Substitutions in a nanobody modelled against exonuclease RNase T and DNA polymerase III

The target was the protein annotated as exonuclease RNase T and DNA polymerase III from Denitrovibrio acetiphilus, possibly a single domain of it.

Target sequence: MPLFRNKEALMAQKVYIDMKTSGISPSKGEIIEICALKPDVDLMTYEMFHAYIKINSDISEIFTEIEGISKEMLDEHGVSIEDAIARFDMFVTGCEIVSFVPEYDLTFLKDAYSKCGLIFNHKVINAVRTGTKETIPTGKSLDEISNYLKVPHHGSDSTIKACEVIAKIHSKTL

Starting nanobody, numbered sequentially rather than by an antibody scheme: EVQLVESGGGLVQAGGSLRLSCVASGITIDYYLHAWYRQPPGNERDWVATINVKREYYADSVKGRFTVSRDNAKNTLYLQMNSLEPEDTATYYCWDGENDIWGQGTLVTVSS

Predicted starting complex, target first:
């Protein structure tokens, strides 16, 4: 390892995730889009997993209007939940998962894993580190937190863009 | 029992600002989908803004002028309205997406 003076190179690989759901809880909805970004060791490039997910239930009209994702689009471009979870699990294995709202994301992931006959056992941490940024308010959106931390970004309206913003937020609070 | 109570409406001159509040009881608002809607006199209820667990969304007619936010410590949803126009005159309602519950509404009148 010719550049072994970088302590962060020895830490667990981080993967930044985001998802969209058709409802506000697993009893009311399903995961419809998921993204995971895994940065290279030099933080200049990312490997990415992204999937739209076919669902059996309808998507509420308000979620379609807000998120821009229709049942028709998912039927055309989505993969099965089983395929998505299997590929996601392989992609994140051995990594520390970073999420903007871990409680929300975990609730949907654990439900989806269970329905696929799997157990979710990955380490998940909050993108906004506690204890180093005590003044960062809770209950704020991605846009609000990125503006507060002065993180430049091109929006957070897709899971891909959101993962990029989450990575920048996390880096800023290290 | 879930309840939403809006306040902060009133009469304001065009170009002015107003902040609406929606106090929730019976739930915590930190993970739920919440929205502001408005009903202009004699018209249907129109979507204004939404805040979910991660993101904010705005109708095109209010982008750049209105901001939705939350204060979890006060269990309160806000709508900050700037650069108000007479077309913004309406009864404003907050909505809780988890329970499909509406507030009673608060009237905003913008005079020219």
């Amino acid at each position: 390892m010719p550049l072994f003076r970088n302590k962060e190179a020895l830490m667990a690989q981080k993967v930044y995730i985001d998802m969209k759901t058709s409802g506000i809880s697993p009893s009311k909805g399903e995961i419809i889009e998921i993204c995971a970004l895994k940065p290279d060791v030099d933080l200049m490039t990312y490997e990415m997993f992204h999937a739209y997910i076919k669902i059996n239930s309808d998507i509420s009209e308000i979620f379609t209007e807000i998120e821009g994702i229709s049942k028709e689009m998912l039927d055309e471009h989505g993969v099965s939940i089983e395929d998505a979870i299997a590929r996601f699990d392989m992609f994140v294995t051995g990594c520390e998962i970073v999420s903007f709202v871990p409680e929300y994301d975990l609730t949907f992931l654990k439900d989806a894993y269970s329905k696929c006959g799997l157990i979710f056992n990955h380490k998940v941490i909050n993108a906004v580190r506690t204890g180093t940024k005590e003044t960062i308010p809770t209950g704020k959106s991605l846009d609000e937190i990125s503006n507060y931390l002065k993180v430049p970004h091109h929006g957070s309206d897709s899971t891909i863009k959101a993962c990029e913003v989450i990575a920048k937020i996390h880096s800023k609070t290290l | 029992e879930v309840q939403l109570v809006e306040s902060g409406g009133g009469l304001v001159q065009a170009g002015g600002s107003l902040r609406l509040s929606c106090v929730a009881s019976g739930i915590t608002i930190d993970y739920y989908l919440h929205a502001w809607y408005r009903q202009p006199p004699g018209n249907e209820r129109d979507w204004v803004a939404t805040i979910n667990v991660k993101r904010e969304y705005y109708a095109d007619s209010v982008k750049g002028r209105f901001t939705v936010s939350r204060d979890n410590a006060k269990n309160t949803l806000y709508l900050q309205m700037n650069s108000l126009e007479p077309e913004d005159t309406a009864t404003y309602y907050c909505w809780d997406g988890e329970n499909d519950i509406w507030g009673q509404g608060t009237l905003v009148t913008v005079s020219s």

Every structure was computed, and every statement about binding was inferred from those predictions rather than measured.

The first step made the substitution Y32I in the nanobody's CDR1, where the tyrosine only grazed target I24. By the model, binding was about as likely as before. Isoleucine made no stable contact, suggesting that the position mattered little in this pose. The starting sequence remained the working design, the best so far and the basis for the next step.

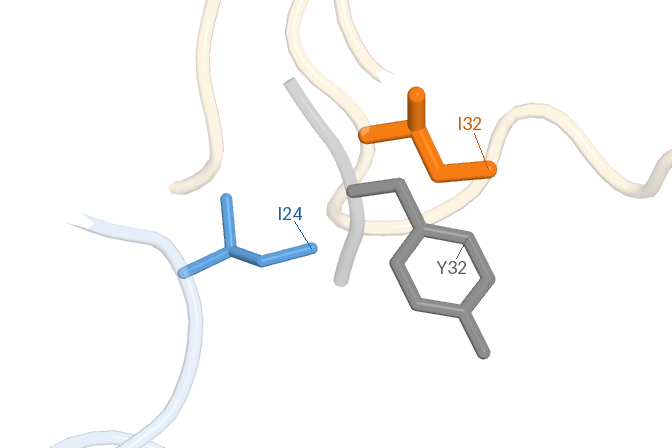
Y32I near target I24, with the old side chain in gray, the new one in orange and target residues in blue. These views use one predicted model apiece and draw its polar contacts as dashes; the text counts only contacts that most of the models share.

Step 2 combined Y57K+G97Y. In CDR2, Y57 had lain against target I66 and E67 and hydrogen-bonded to E67, while G97 in CDR3 had no lasting contact. The model judged the pair far more likely to bind, and it became the working design. K57 kept only the I66 contact, and Y97 rested on target I62 and F63. Nanobody L33 and T50 also reached I62, and R55 formed a salt bridge with target E67. Better cover of the hydrophobic helix surface was a plausible cause, although neither substitution was tested alone.

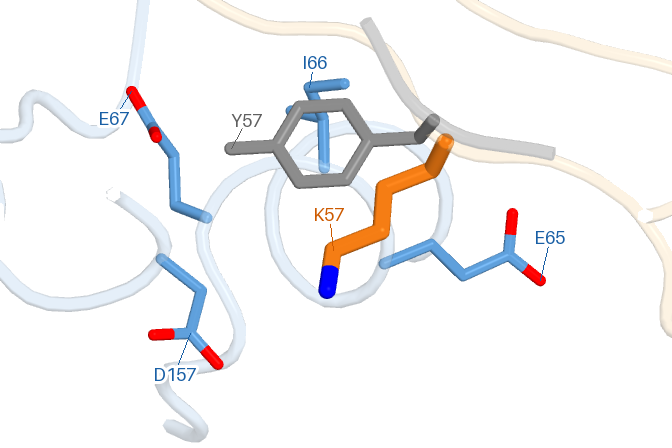
Y57K with target E65, I66, E67 and D157.

Step 3 introduced E56K in CDR2, where the glutamate hydrogen-bonded to target S141 but sat close to the like charges of D143 and E144. The variant was less likely to bind, by the model, and was discarded. Lysine formed a salt bridge with E144 and still touched S141, though without the hydrogen bond. Complementing the nearby charge was apparently not enough to replace glutamate.

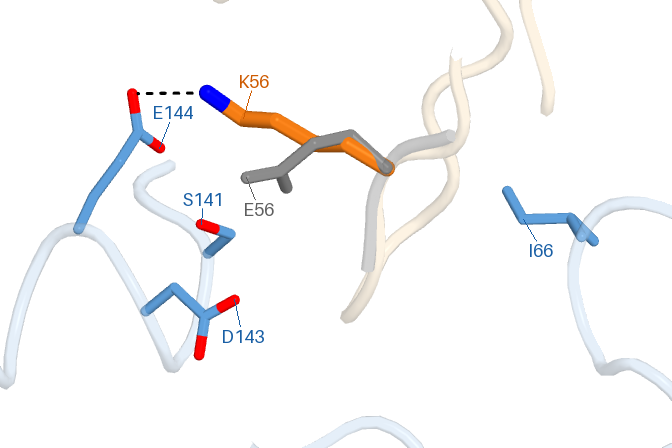
E56K with target S141, D143 and E144.

In step 4, D30S changed a CDR1 residue that had no consistent contact with the target. The predicted likelihood of binding hardly moved, and D30 stayed. Serine made no contact either, as expected for a position outside the interface.

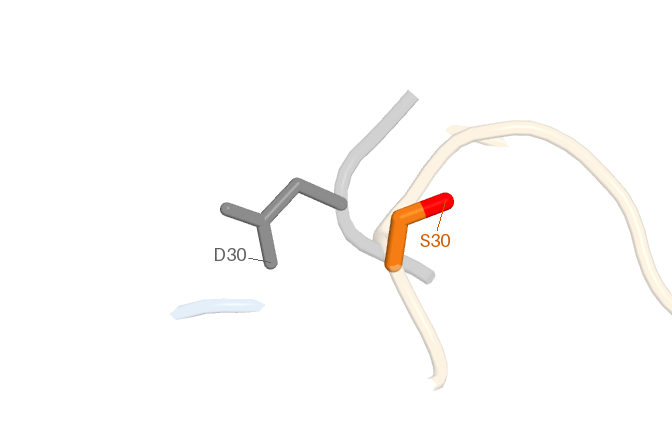
D30S, with no target residue close enough to be drawn.

Step 5 tested V53L at a CDR2 position nestled against target V101 and Y104. The model found binding neither more nor less likely, so valine was retained. Leucine touched the same residues, suggesting that this hydrophobic spot had room for a larger side chain but did not reward it.

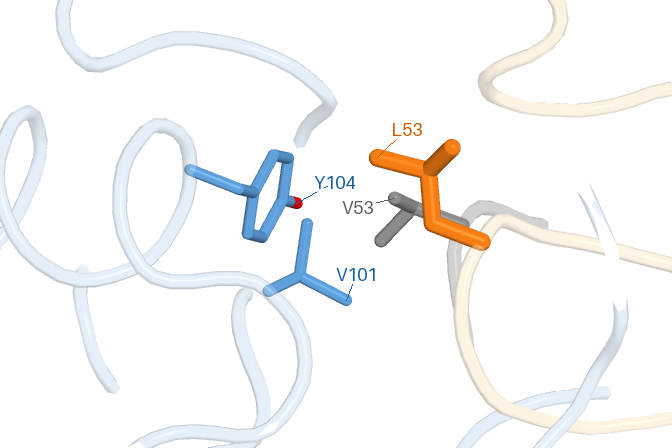
V53L with target V101 and Y104.

Step 6 made K54R in CDR2. The lysine formed salt bridges with target D18 and D105, hydrogen-bonded to the M19 backbone and touched V101, while its own backbone paired with that of L142. Binding was about equally likely in the model, and K54 was kept. Arginine preserved these polar interactions and leaned on F100 instead of V101. Either long, positive side chain seemed to suit the acidic site.

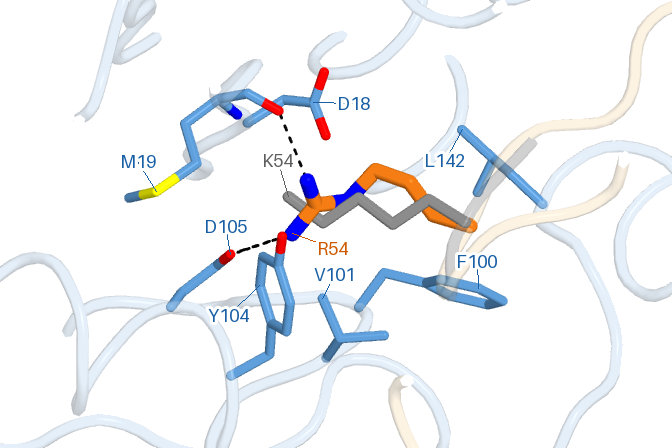
K54R with target D18, M19, F100, V101, D105 and L142.

Step 7 joined K54V+Y97R, replacing the lysine that bridged target D18 and D105 and the tyrosine that covered I62 and F63. By the model, this variant was far less likely to bind, and it was dropped. Its placement on the target was too uncertain for contacts to be assigned. A short, neutral valine could not form the lysine's salt bridges, but this step could not separate the two substitutions.

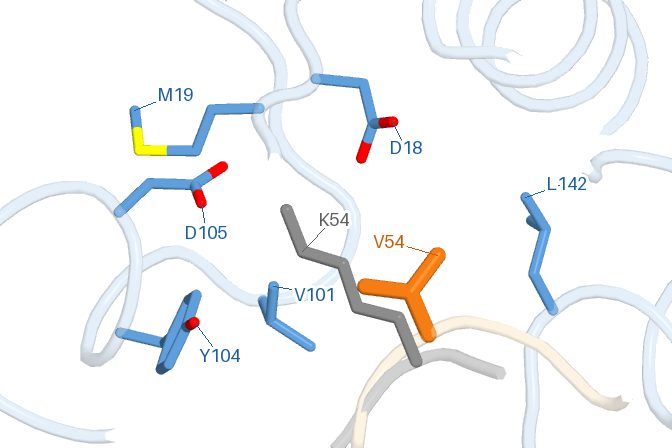
The K54V position with target D18, M19, V101, D105 and L142.

Step 8 applied Y97R alone, again exchanging the ring that lay on target I62 and F63. Predicted binding became less likely, and Y97 stayed. Arginine kept F63 and hydrogen-bonded to the target S22 backbone, but it lost I62, as did nanobody L33 and T50. An aromatic ring probably suited that nonpolar surface better. The decline was smaller than in step 7, implying that K54V had added to the loss there.

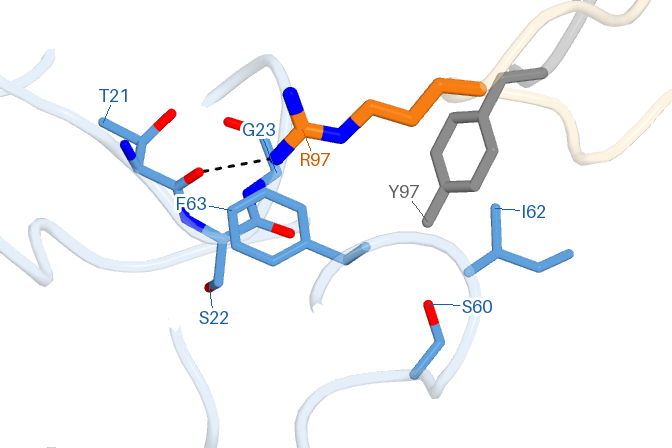
Y97R with target S22, I62 and F63.

Step 9 examined R55H in CDR2, where arginine formed salt bridges with target D18 and E67 while lying against the positively charged K20. The model rated the variant less likely to bind, and it was set aside. Histidine touched target S156 and D157 and hydrogen-bonded to the S156 backbone, but both salt bridges disappeared. The shorter, mostly neutral ring may have been a poor match for this largely acidic region.

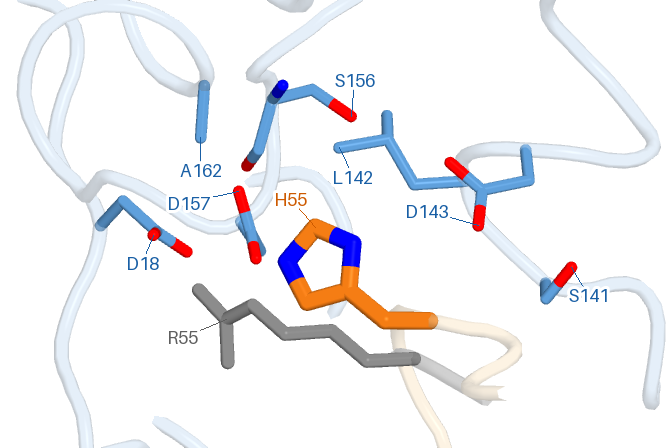
R55H with target D18, S156 and D157.

In step 10, N52K replaced a CDR2 asparagine that touched target I66 and hydrogen-bonded to E67. The chance of binding was essentially unchanged, by the model, and N52 remained. Lysine formed a salt bridge with E67, hydrogen-bonded to target T21 and Y104, and touched F63 and I66. These gains may have been offset nearby, since nanobody K54 lost its contacts with target M19 and V101, and T50 lost target I62.

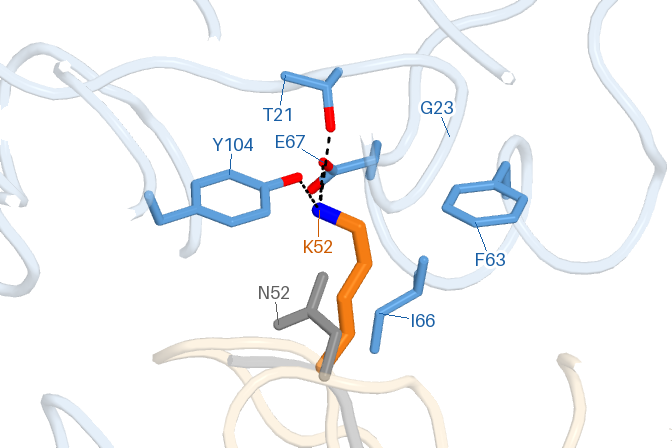
N52K with target T21, F63, I66, E67 and Y104.

Step 11 paired Y32F+E56L. Y32 now rested against target I24, and E56 hydrogen-bonded to S141 near the acidic D143 and E144. Together the substitutions made binding less likely in the model, and neither was kept. F32 preserved the I24 contact, whereas L56 touched only E144. A hydrophobic residue beside those polar groups was the more plausible cause, although the pair left this unresolved.

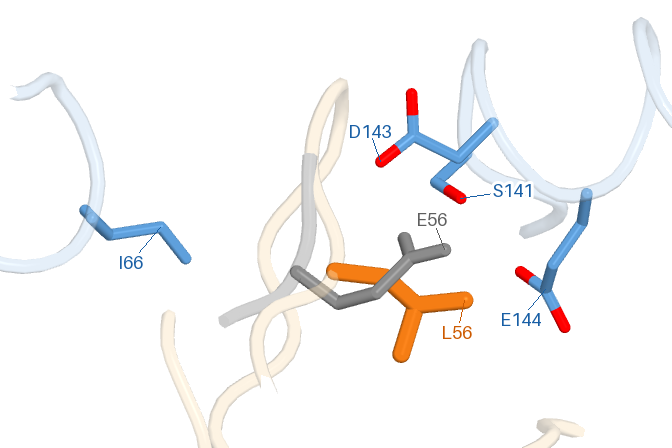
E56L with target S141, D143 and E144.

Step 12 made T50R in CDR2, where threonine sat against target I62 and I66. The variant was more likely to bind, by the model, and became the working design. Arginine kept I66 and formed salt bridges with target E67 and D157, despite approaching the like charge of K20. The pose also shifted, bringing nanobody Y32 onto the target loop at T21, S22 and G23, where it hydrogen-bonded to the backbone. The charge pairing and the new seating probably both contributed.

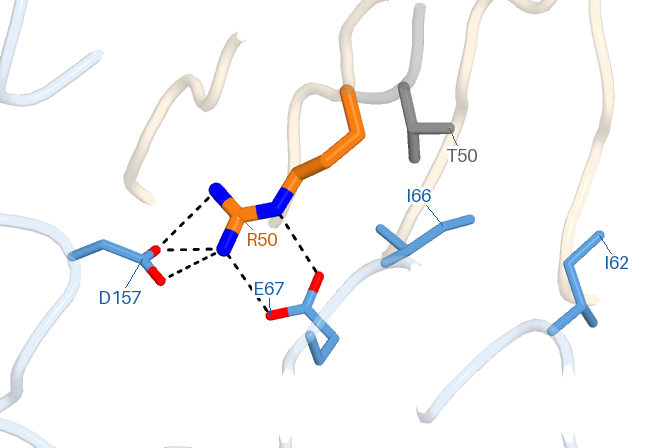
T50R with target I62, I66, E67 and D157.

Step 13 tried E56H. The glutamate now touched target S141 and D143, hydrogen-bonding to S141 and, through its backbone, to D143. The model considered binding less likely, so E56 was retained. Histidine preserved both hydrogen bonds and removed the negative charge beside D143 and E144. The contacts therefore did not explain the decline, and loss of the S141 bond could not be a general explanation for the preference for glutamate.

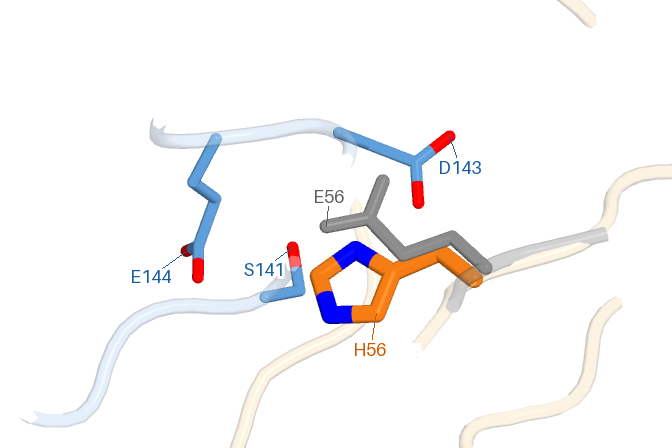
E56H with target S141, D143 and E144.

In step 14, Y32T replaced the tyrosine that lay along target S22, G23 and I24 and hydrogen-bonded to the backbone of T21, S22 and G23. This lowered the modelled likelihood of binding and was not adopted. Threonine merely brushed I24 and was probably too short to reach along the loop. Removing the ring had been tolerated in step 1, but there it had scarcely engaged the target.

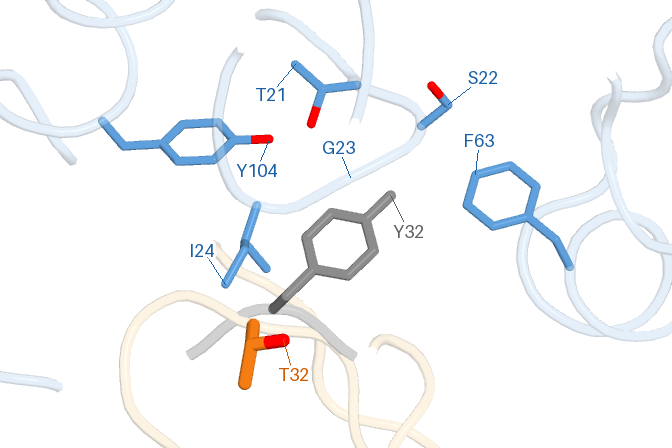
Y32T with target T21, S22, G23 and I24.

Step 15 tested R55K. In this pose the arginine touched target L142 and hydrogen-bonded to the S156 backbone. Binding was less likely with lysine, by the model, and R55 stayed. Lysine kept those contacts and added a salt bridge with target D18 and a hydrogen bond to the D157 backbone, so its own contacts did not account for the result. Losses elsewhere may have mattered, including nanobody L33 with target E67 and framework Y37 with target E65.

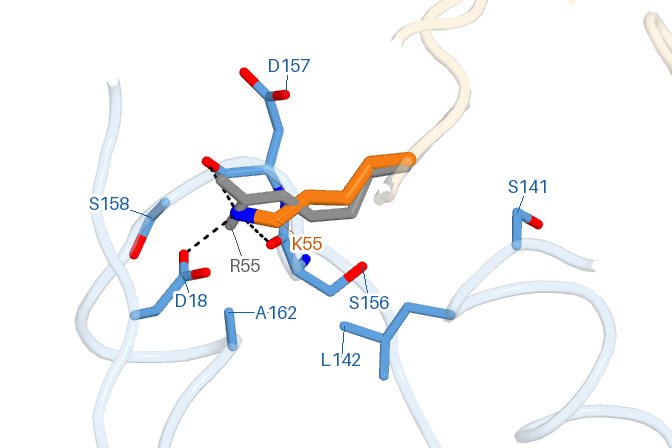
R55K with target D18, L142, S156 and D157.

Step 16 combined Y32N+R50H, exchanging the tyrosine on the target T21–I24 loop and the arginine that bridged E67 and D157. The model found the combination less likely to bind, and it was discarded. The pose shifted, N32 only skimmed I24, and H50 touched I62 and I66 without salt bridges. Both features gained in step 12 were thus lost, and their separate effects could not be assigned.

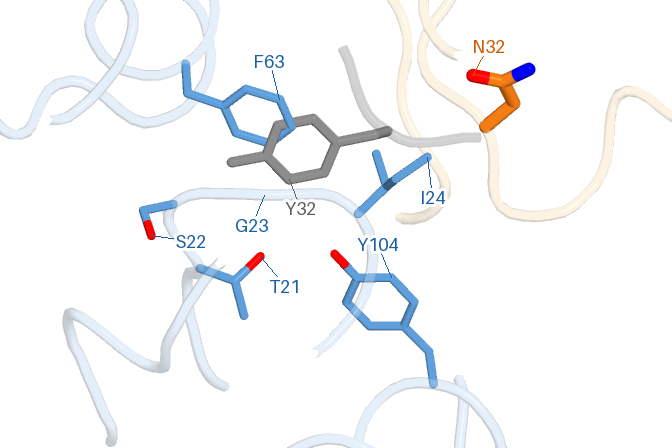
Y32N with target T21, S22, G23 and I24.

Step 17 introduced L33Y in CDR1, where leucine contacted target F63 and E67. By the model, the variant was more likely to bind, and it became the working design. Tyrosine retained both contacts, extended to I66 and hydrogen-bonded to E67, although nanobody W95 lost its contact with I66. A ring with a polar tip probably suited a helix face that placed hydrophobic residues next to a carboxylate.

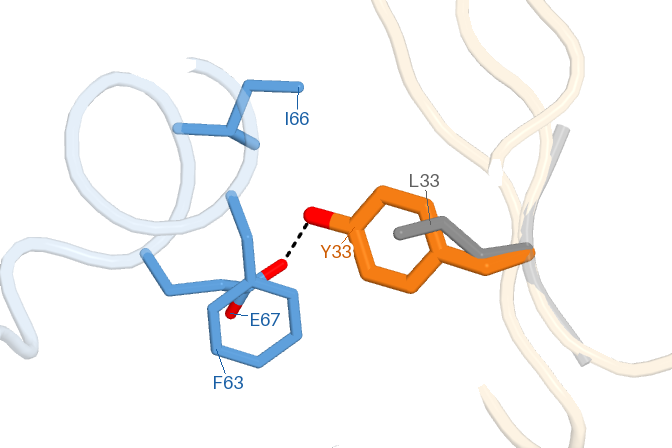
L33Y with target F63, I66 and E67.

Step 18 made Y32F alone. The tyrosine covered target S22, G23 and I24 and hydrogen-bonded to the T21 and G23 backbone. Predicted binding was about as likely as before, and Y32 was kept. Phenylalanine lay along T21 to I24 without the hydrogen bonds, suggesting that the ring mattered more than its hydroxyl. This also pointed toward E56L as the cause in step 11, though the background had since changed.

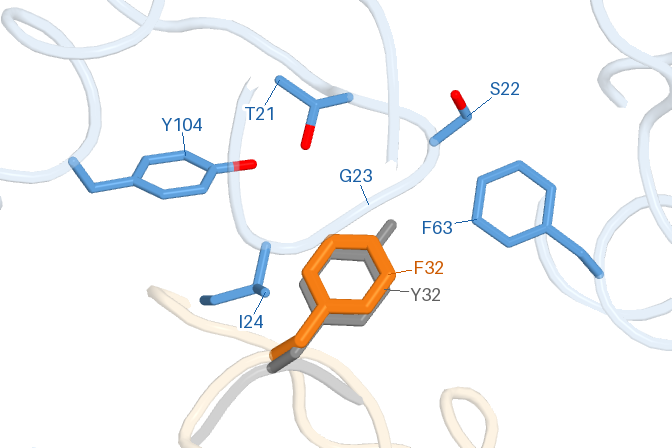
Y32F with target T21, S22, G23 and I24.

The best design overall came from step 17 and carried L33Y+T50R+Y57K+G97Y. It was far more likely to bind than the starting nanobody, by the model, and its interface was predicted with confidence.

Final sequence: EVQLVESGGGLVQAGGSLRLSCVASGITIDYYYHAWYRQPPGNERDWVARINVKREKYADSVKGRFTVSRDNAKNTLYLQMNSLEPEDTATYYCWDYENDIWGQGTLVTVSS

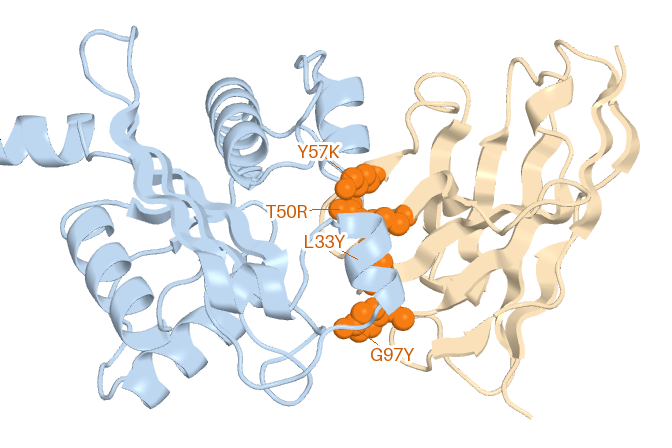
The final complex, with the target in pale blue, the nanobody in pale orange and side chains that differ from the start as orange spheres.

The predictions favored aromatic cover of the target's I62–E67 helix and neighboring T21–I24 loop. Tyrosine suited nanobody positions 33 and 97 on the helix, which Y37, W47, W95 and W102 also contacted. Once position 32 lay along the loop, tyrosine or phenylalanine served there. Position 53 accepted valine or leucine against target V101 and Y104.

They also favored long, positive CDR2 side chains facing the target's acidic residues: arginine at 50 for E67 and D157, lysine or arginine at 54 for D18 and D105, and arginine specifically at 55 near D18. K57 paired with target D157 in the final model, but its individual value was not established. Glutamate remained preferred at 56 despite its acidic neighbors.

The predictions argued against small polar residues at 32 in the final pose, arginine at 97, histidine or lysine at 55 or 56, and probably valine at 54 and leucine at 56. An added salt bridge was not sufficient in itself, since lysine at 52, 55 or 56 gained one without making modelled binding more likely.